User: A phenylalanine near the target's N-terminus offers an aromatic ring at a site otherwise rich in proline-bearing loops. The target is a propanediol utilization protein for diol dehydratase reactivation, from Enterobacterales, and the binder is a nanobody.

Target: MNFTQDAPAIVISLTSPTPEAVWHQVLLGIEEEGIPWQWQQDDDSDAILRAWQAATRSPLLVGLACSADEVIVHFRHLPPASPLFRQPLAQDEDQLRRLGNNAARLVKGLPFK

Starting design: QVQLQESGGGLVQPGGSLRLSCAASGFTFSDYAMSWVRQAPGEGREWVSSILFGGGLTYYADSVKGRFTIARDNVKNTLYLLMDSLKSDDTAVYYCARLRSSRGESSWGQGTQVTVSS

A model of the two together, with the target as the first chain:
Amino acid sequence: MNFTQDAPAIVISLTSPTPEAVWHQVLLGIEEEGIPWQWQQDDDSDAILRAWQAATRSPLLVGLACSADEVIVHFRHLPPASPLFRQPLAQDEDQLRRLGNNAARLVKGLPFK
Amino acid sequence: QVQLQESGGGLVQPGGSLRLSCAASGFTFSDYAMSWVRQAPGEGREWVSSILFGGGLTYYADSVKGRFTIARDNVKNTLYLLMDSLKSDDTAVYYCARLRSSRGESSWGQGTQVTVSS
Repeated sequence: MNFTQDAPAIVISLTSPTPEAVWHQVLLGIEEEGIPWQWQQDDDSDAILRAWQAATRSPLLVGLACSADEVIVHFRHLPPASPLFRQPLAQDEDQLRRLGNNAARLVKGLPFK
Repeated sequence: QVQLQESGGGLVQPGGSLRLSCAASGFTFSDYAMSWVRQAPGEGREWVSSILFGGGLTYYADSVKGRFTIARDNVKNTLYLLMDSLKSDDTAVYYCARLRSSRGESSWGQGTQVTVSS
């Protein structure tokens, strides 16, 4: 029984074309910073917009999404077209993990790694 | 191994107050968001409140907002729930939880019973 959907969390916009495995290192990065996260299934709209919409749905103000080639970290108080981070999906696993660390550190108010 | 042990439940009259505690061990408590979740007889579990690692950011379900206060003591590794203006609808087993993700396993205590009855 999993009822964490109501608890505050970083929101990650998941779409059908993007398999969950793409997110593995980012999720490990978020989890090791001690901040909860949750999926929300979305349509196949623009990734920057989806990340911002995820941030607006998140009580923690942070949302993530990815396109075919980029991962996006957004924050509710930024302009929708101007995400906090845009990085390639095709990069080293440690960089994707660090991106997850930094999404969580945005929630915590800590310096980025 | 994560261990969470709740205490402080009991029988209280409507309008009364209780303070729940949760002793945490087996992890760096101050690094994690912590939550209270409750389960009334015959119902599913309901998220009640969460608090982030530093203690300055707190979140409440609408059903308890204004009546319950979540707090943490990162020196004593203890999570608290201060419950005021209790109603019969608050009758439940209350669980301390470290909620991780919709995918990952959360850690739970054994629960403490709160009963609000005249």

How do they meet?

Expert: All structures and binding effects here are computed predictions, not experimental findings. Numbering is sequential along each chain. Binder framework residues V37, R45 and W108 surround target F3, while binder W47, S50 and Y59 meet target P8. Binder A33 shares a backbone hydrogen bond with target G34, and binder R100 forms a salt bridge with target E31.

User: What does Y32R/S50D/Y59F do to the strength of the complex?

Expert: It is predicted to weaken it greatly. Originally, Y32 rests on target G34, S50 on target P8, and Y59 on target P8 and L60. The variant cannot be placed reliably. Burying aspartate against proline may be costly, but that effect is not isolated.

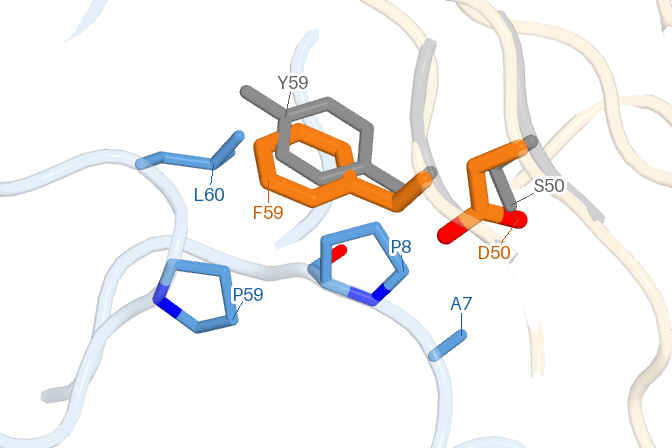
Y59F and S50D on the earlier pose near target P8 and L60, with old side chains gray, new ones orange and target residues blue. In every panel, a dashed line is a polar contact in that particular model; a bond that most other predictions lack is treated as absent in the text.

User: Summarise the binding consequence of Y32Q/L52D.

Expert: Predicted binding is sharply reduced. The substitutions remove the ring against target G34 and the leucine against target L60, and no dependable pose emerges. A carboxylate is plausibly a poor partner for that hydrophobic side chain.

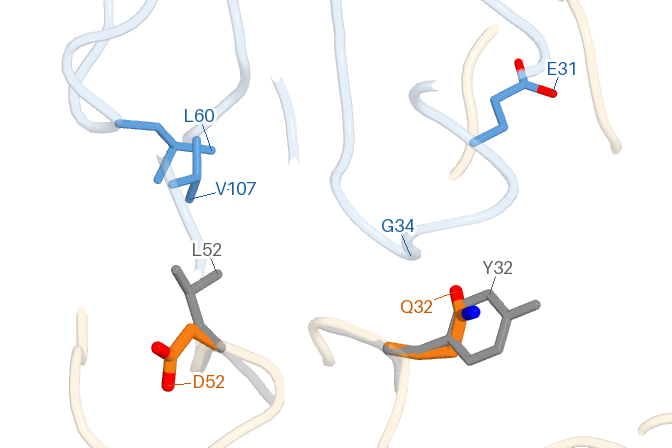
L52D and Y32Q on the earlier pose, near target G34 and L60.

User: Characterise the binding outcome of Y32E/Y59L/S106H.

Expert: Modelled binding is severely impaired. S106 has no stable target contact, so losing the tyrosines against target G34, P8 and L60 seems the likelier cause, though the new geometry is uncertain.

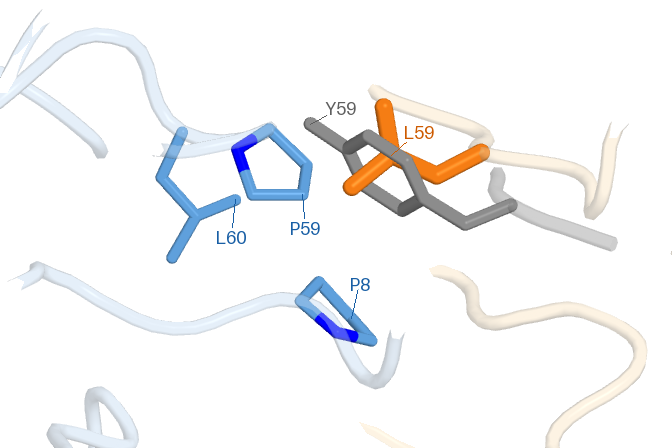
Y59L beside target P8, P59 and L60.

User: Would Y59P/S102N make the binder better?

Expert: Probably not; it looks worse in the prediction, with no clear docking position. S102 only grazes target W37, whereas Y59 covers target P8 and L60. Proline removes that ring and a backbone NH, which could disturb the binder's strand.

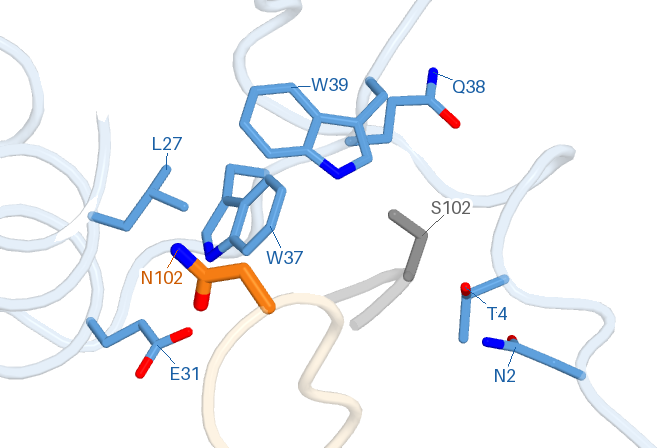
S102N on the earlier pose, near target E31 and W37.

User: What does A33S/S102F/R103K do to the complex?

Expert: It weakens it greatly in the model, leaving the pose unresolved. A33 lies against target P36, while S102 and R103 make little or no contact. Serine could keep the backbone bond to target G34, but its hydroxyl may suit the proline surface less well.

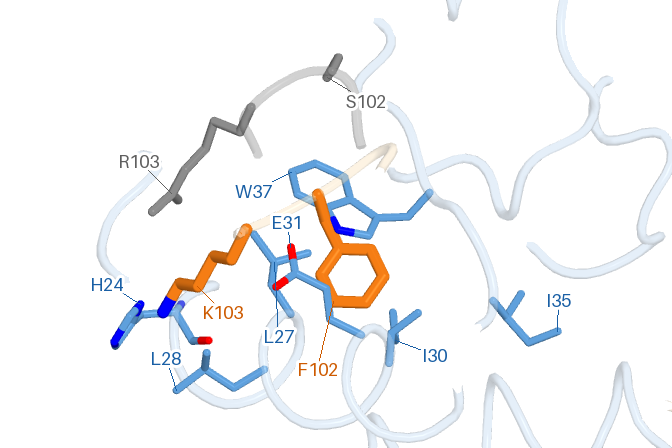
S102F and R103K on the earlier pose, near target L27, E31 and W37.

User: Summarise what S50F/Y59F/R100W means for binding.

Expert: Much weaker binding is expected. Tryptophan cannot reproduce the salt bridge from R100 to target E31, and a rigid ring replacing S50 may crowd target P8, where Y59 also loses its hydroxyl. Without a trustworthy pose, these explanations remain inferences.

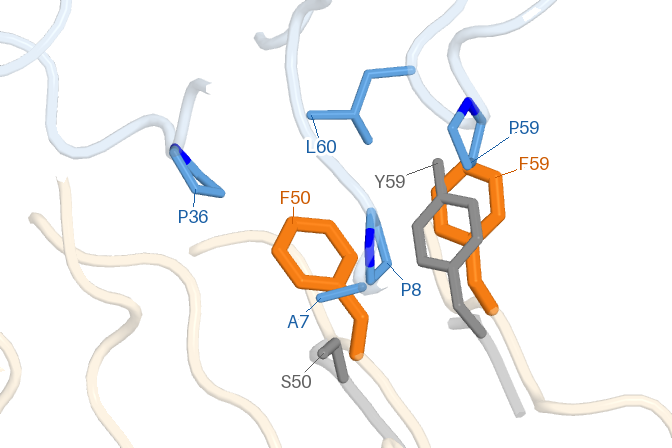
Y59F and S50F around target P8, P36 and L60.

User: Characterise the outcome of F53E/Y59H/L99I.

Expert: Predicted binding is badly impaired. F53 leans on target K108, Y59 covers target P8 and L60, and L99 brushes target A7 and P36. Glutamate could in principle pair with the lysine, but no reliable structure supports that.

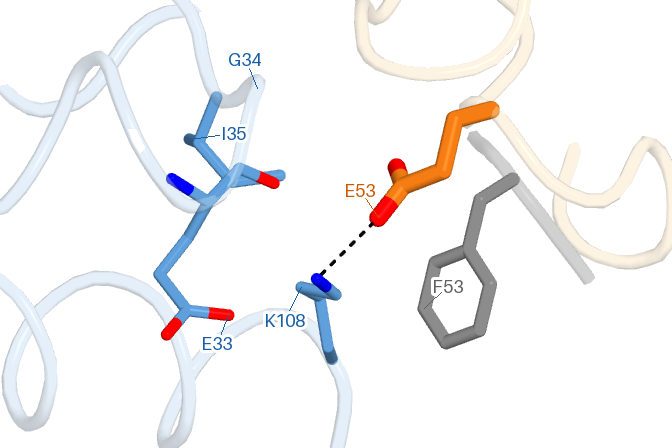
F53E near target I35 and K108.

User: Would D31T/L99N/S101L improve the binder?

Expert: Probably not; it is predicted to be far worse, so the start remains the working design. The original contacts are all light: D31 with target E33 and G34, L99 with target A7 and P36, and S101 with target E31 and W37. They do not explain so large a loss, and the variant's placement is uncertain.

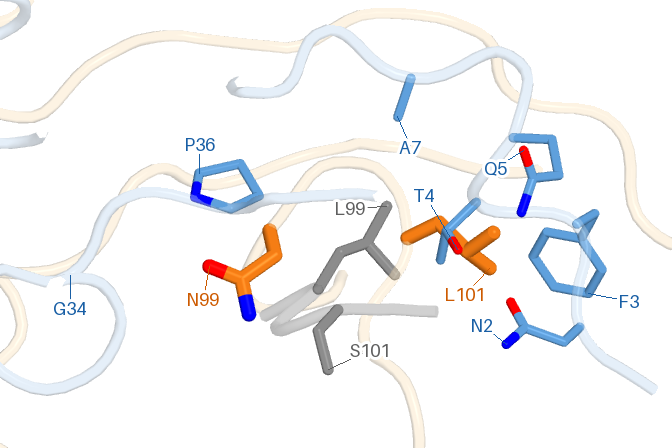
S101L and L99N on the earlier pose, near target F3, A7 and P36.

User: What does F53P/G104Y/E105R do to the strength of the complex?

Expert: It is predicted to strengthen it greatly, and this becomes the working design. Position 53 trades target K108 for target I35, a nonpolar partner for proline. Y104 lies against target E31, where glycine had no stable contact. Elsewhere, binder L52 gains target I35, and binder R103 forms a salt bridge with target E20. Position 105 has no lasting contact before or after, though reversing its charge may suit this acidic neighbourhood. No single substitution can take the credit.

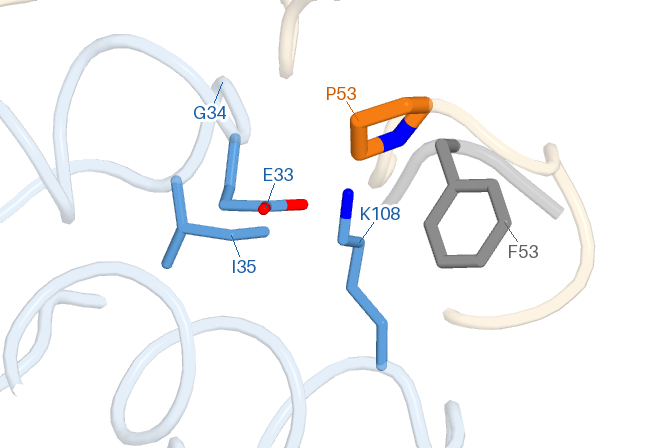
F53P near target G34, I35 and K108.

User: Summarise the binding consequence of Y59L/Y104M.

Expert: Computed binding is greatly reduced. Y59 spans target P8, P59 and L60 in the working design, but leucine reaches only P8. Methionine retains the contact with target E31, so the smaller footprint at binder position 59 is the more visible explanation.

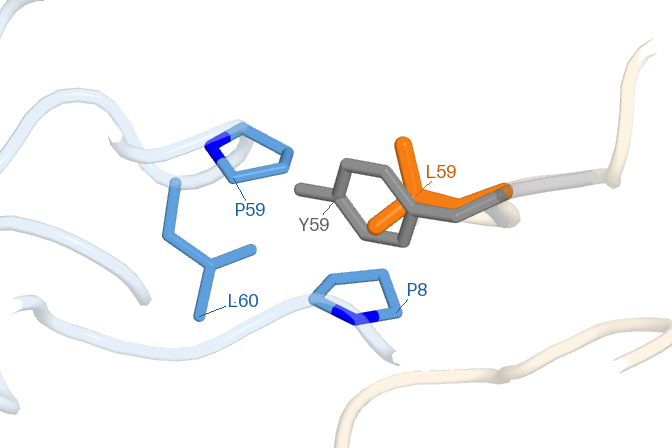
Y59L with target P8, P59 and L60.

User: Characterise the binding outcome of A33Y/S101A.

Expert: Binding is predicted to be strongly impaired. Y33 keeps the backbone bond to target G34, adds a hydrogen bond to the target P8 backbone, and presses against target P8 and P36. Position 101 stays on target W37. However, binder S50 loses target P8 and binder L52 loses target I35, suggesting that the large ring gains contacts at its neighbours' expense.

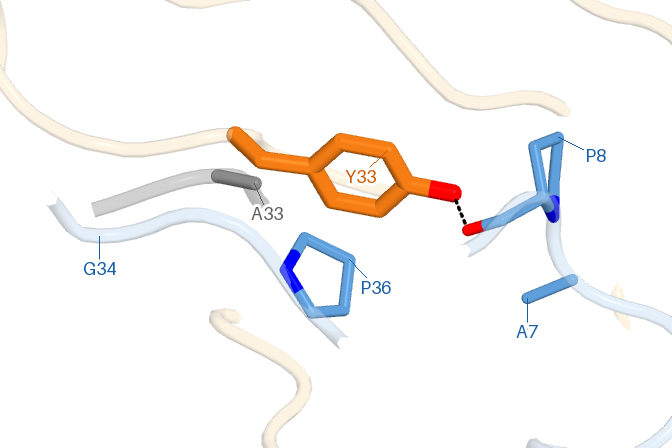
A33Y among target P8, G34 and P36.

User: Would G54S/L99R/S102G make the binder better?

Expert: Probably not; the model makes it far worse and finds no convincing pose. Of these residues, only L99 has a steady partner in the working design, target F3. Arginine there probably disrupts nonpolar packing around the ring.

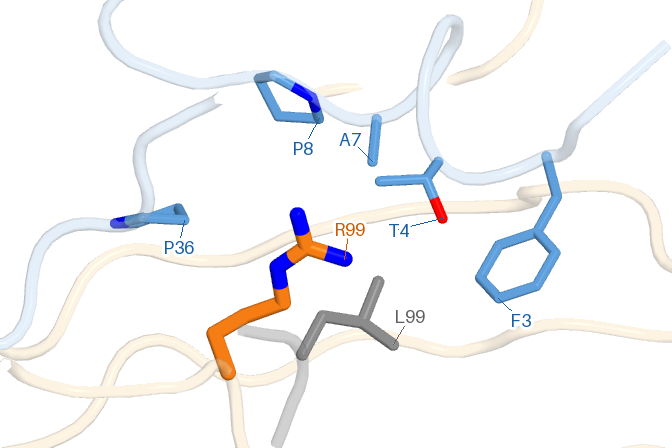
L99R on the earlier pose, near target F3, A7 and P36.

User: How does D31L/L52Y/P53T affect the complex's strength?

Expert: It is expected to weaken it considerably. L52 and P53 both sit against target I35, while D31 skims target E33 and G34. A bulkier tyrosine and the loss of proline's constraint may reshape CDR2, although the new arrangement is unresolved.

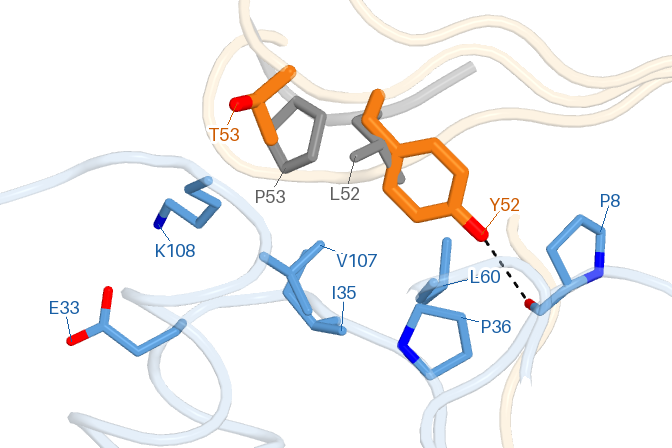
L52Y and P53T near target I35, L60 and K108.

User: Summarise the consequence of Y104G/S106D.

Expert: Predicted binding is enhanced, and both substitutions enter the working design. With glycine restored, position 104 exchanges packing against target E31 for a hydrogen bond to it from the binder backbone. D106 just reaches target F3, where serine had no stable contact, and binder L52 loses target I35. Removing the ring may let the CDR3 backbone approach the carboxylate, though S106D could also contribute.

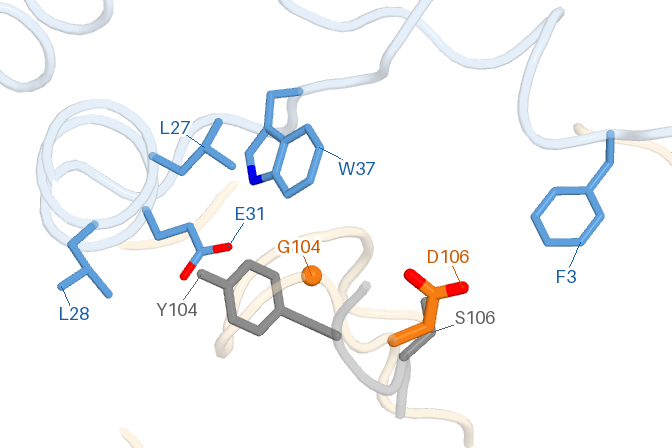
Y104G and S106D near target F3, E31 and W37.

User: Characterise the outcome of A33R/L99V/S102R.

Expert: Modelled binding is heavily impaired, with no reliable placement. A33 fits against target G34 and P36, where arginine is probably too large. Valine may fall short of target F3, which L99 reaches. S102 has only a glancing contact with target E31 to lose.

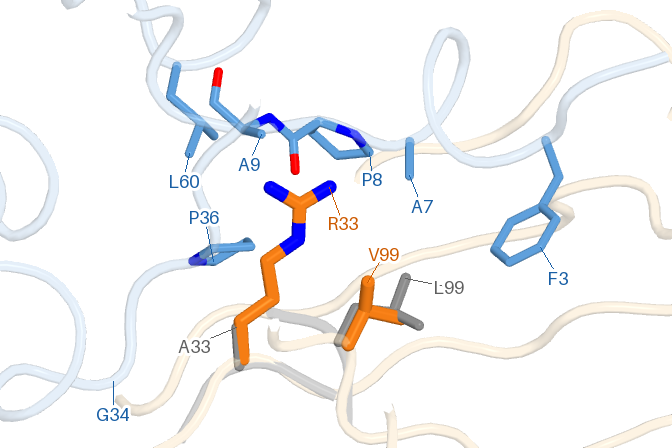
A33R and L99V on the earlier pose, near target F3, G34 and P36.

User: Would G54N/S102G/G104L be an improvement?

Expert: Probably not; its predicted binding is worse. N54 gains a faint contact with target K108, and position 102 goes from grazing target E31 to grazing target W37. L104 rests on target E31 in place of glycine's backbone hydrogen bond, plausibly a poor trade beside a charged group.

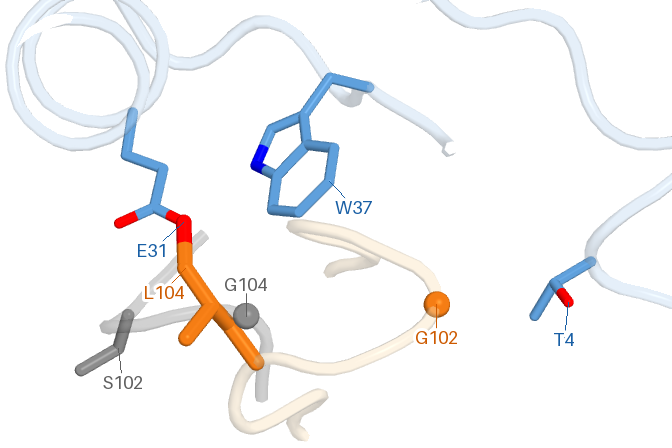
S102G and G104L near target E31 and W37, with the old binder laid onto the new pose.

User: What does L57W/R100W/S101K do to the complex?

Expert: It is predicted to weaken it. R100 now lies along target P36 and W37 and hydrogen-bonds to the latter's backbone; tryptophan instead meets target E31. Where S101 only brushes E31, lysine forms a salt bridge with target D6 and hydrogen bonds to target A7 and Q38. Position 57 stays marginal near target V107. Binder W47 and D62 gain target Q5, but binder L99 and W108 both release target F3. The new contacts apparently cannot repay the lost packing.

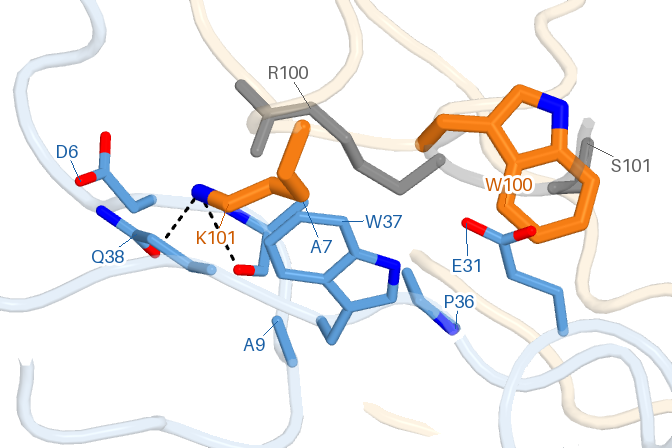
R100W and S101K among target D6, E31, W37 and Q38.

User: Summarise the binding consequence of L99E/R100T.

Expert: Computed binding falls steeply. Position 99 moves from target F3 to target P36, and threonine keeps only faint contacts around target P36 and W37, without arginine's hydrogen bond. The pose shifts: binder W47 and D62 gain target Q5, while binder Y32, P53 and W108 lose target G34, K108 and F3, respectively. This CDR3 pair seems to help position the whole binder.

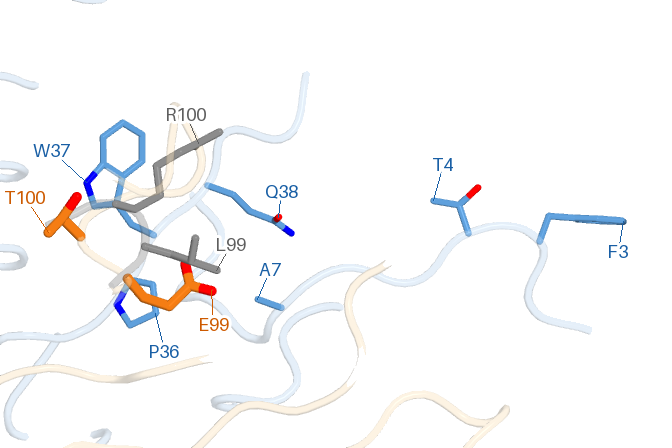
R100T and L99E near target F3, P36 and W37.

User: Characterise the binding outcome of Y32N/S50L/R100I.

Expert: Predicted binding is about unchanged, so the working design stays. N32 has a lighter contact with target G34, L50 still meets target P8, and binder W47 loses target D6. I100 trades packing against target P36 and W37 for target E31, but bonds backbone to backbone with W37. Keeping a bond there may explain the tolerance, or gains and losses may cancel.

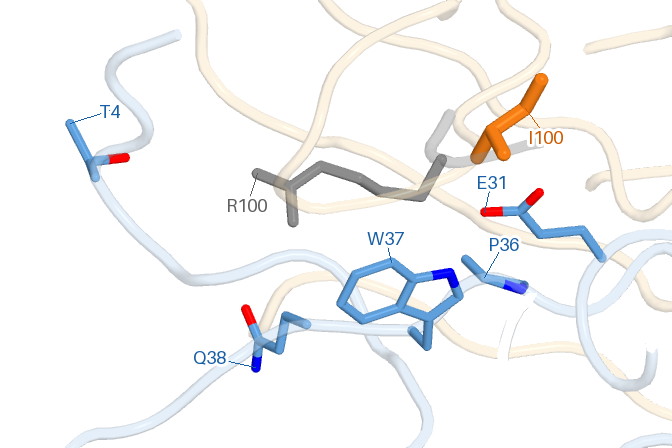
R100I near target E31, P36 and W37.

User: Which design is best overall, and what does this target want from a binder?

Expert: The best carries F53P/E105R/S106D and is predicted to bind far better than the start, with a confidently modelled interface.

Its sequence is: QVQLQESGGGLVQPGGSLRLSCAASGFTFSDYAMSWVRQAPGEGREWVSSILPGGGLTYYADSVKGRFTIARDNVKNTLYLLMDSLKSDDTAVYYCARLRSSRGRDSWGQGTQVTVSS

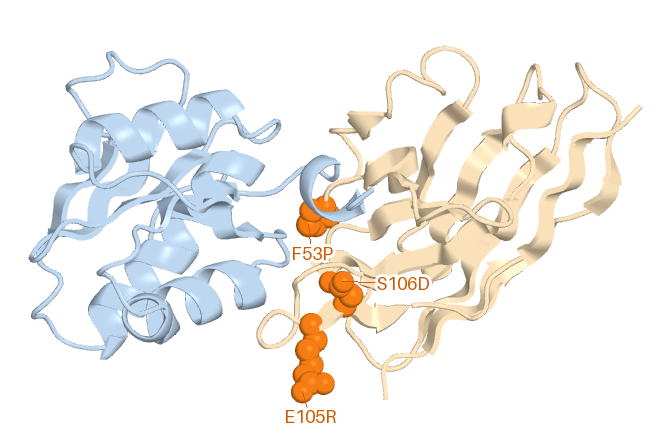
The final complex, with the target pale blue, the binder pale orange and side chains differing from the start as orange spheres.

Because every design combines substitutions, preferences at single positions are inferred. The predictions favor enclosing target F3 with binder V37, R45, L99 and W108, and covering the target P8 region with binder W47 and Y59. They favor a small alanine at binder position 33, bonded through its backbone to target G34, and proline at 53 against target I35 and K108. In CDR3, they favor a hydrogen bond from position 100 to the target W37 backbone, and glycine at 104, whose backbone joins that of R103 in bonding to target E31. Binder R105 and D106 belong to the best design but make little direct contact.

Binder positions 32, 50 and 100 tolerate asparagine, leucine and isoleucine together. The predictions disfavor every design that replaces binder A33, L52, Y59 or L99, and they warn against adding polar contacts at the cost of packing around target F3.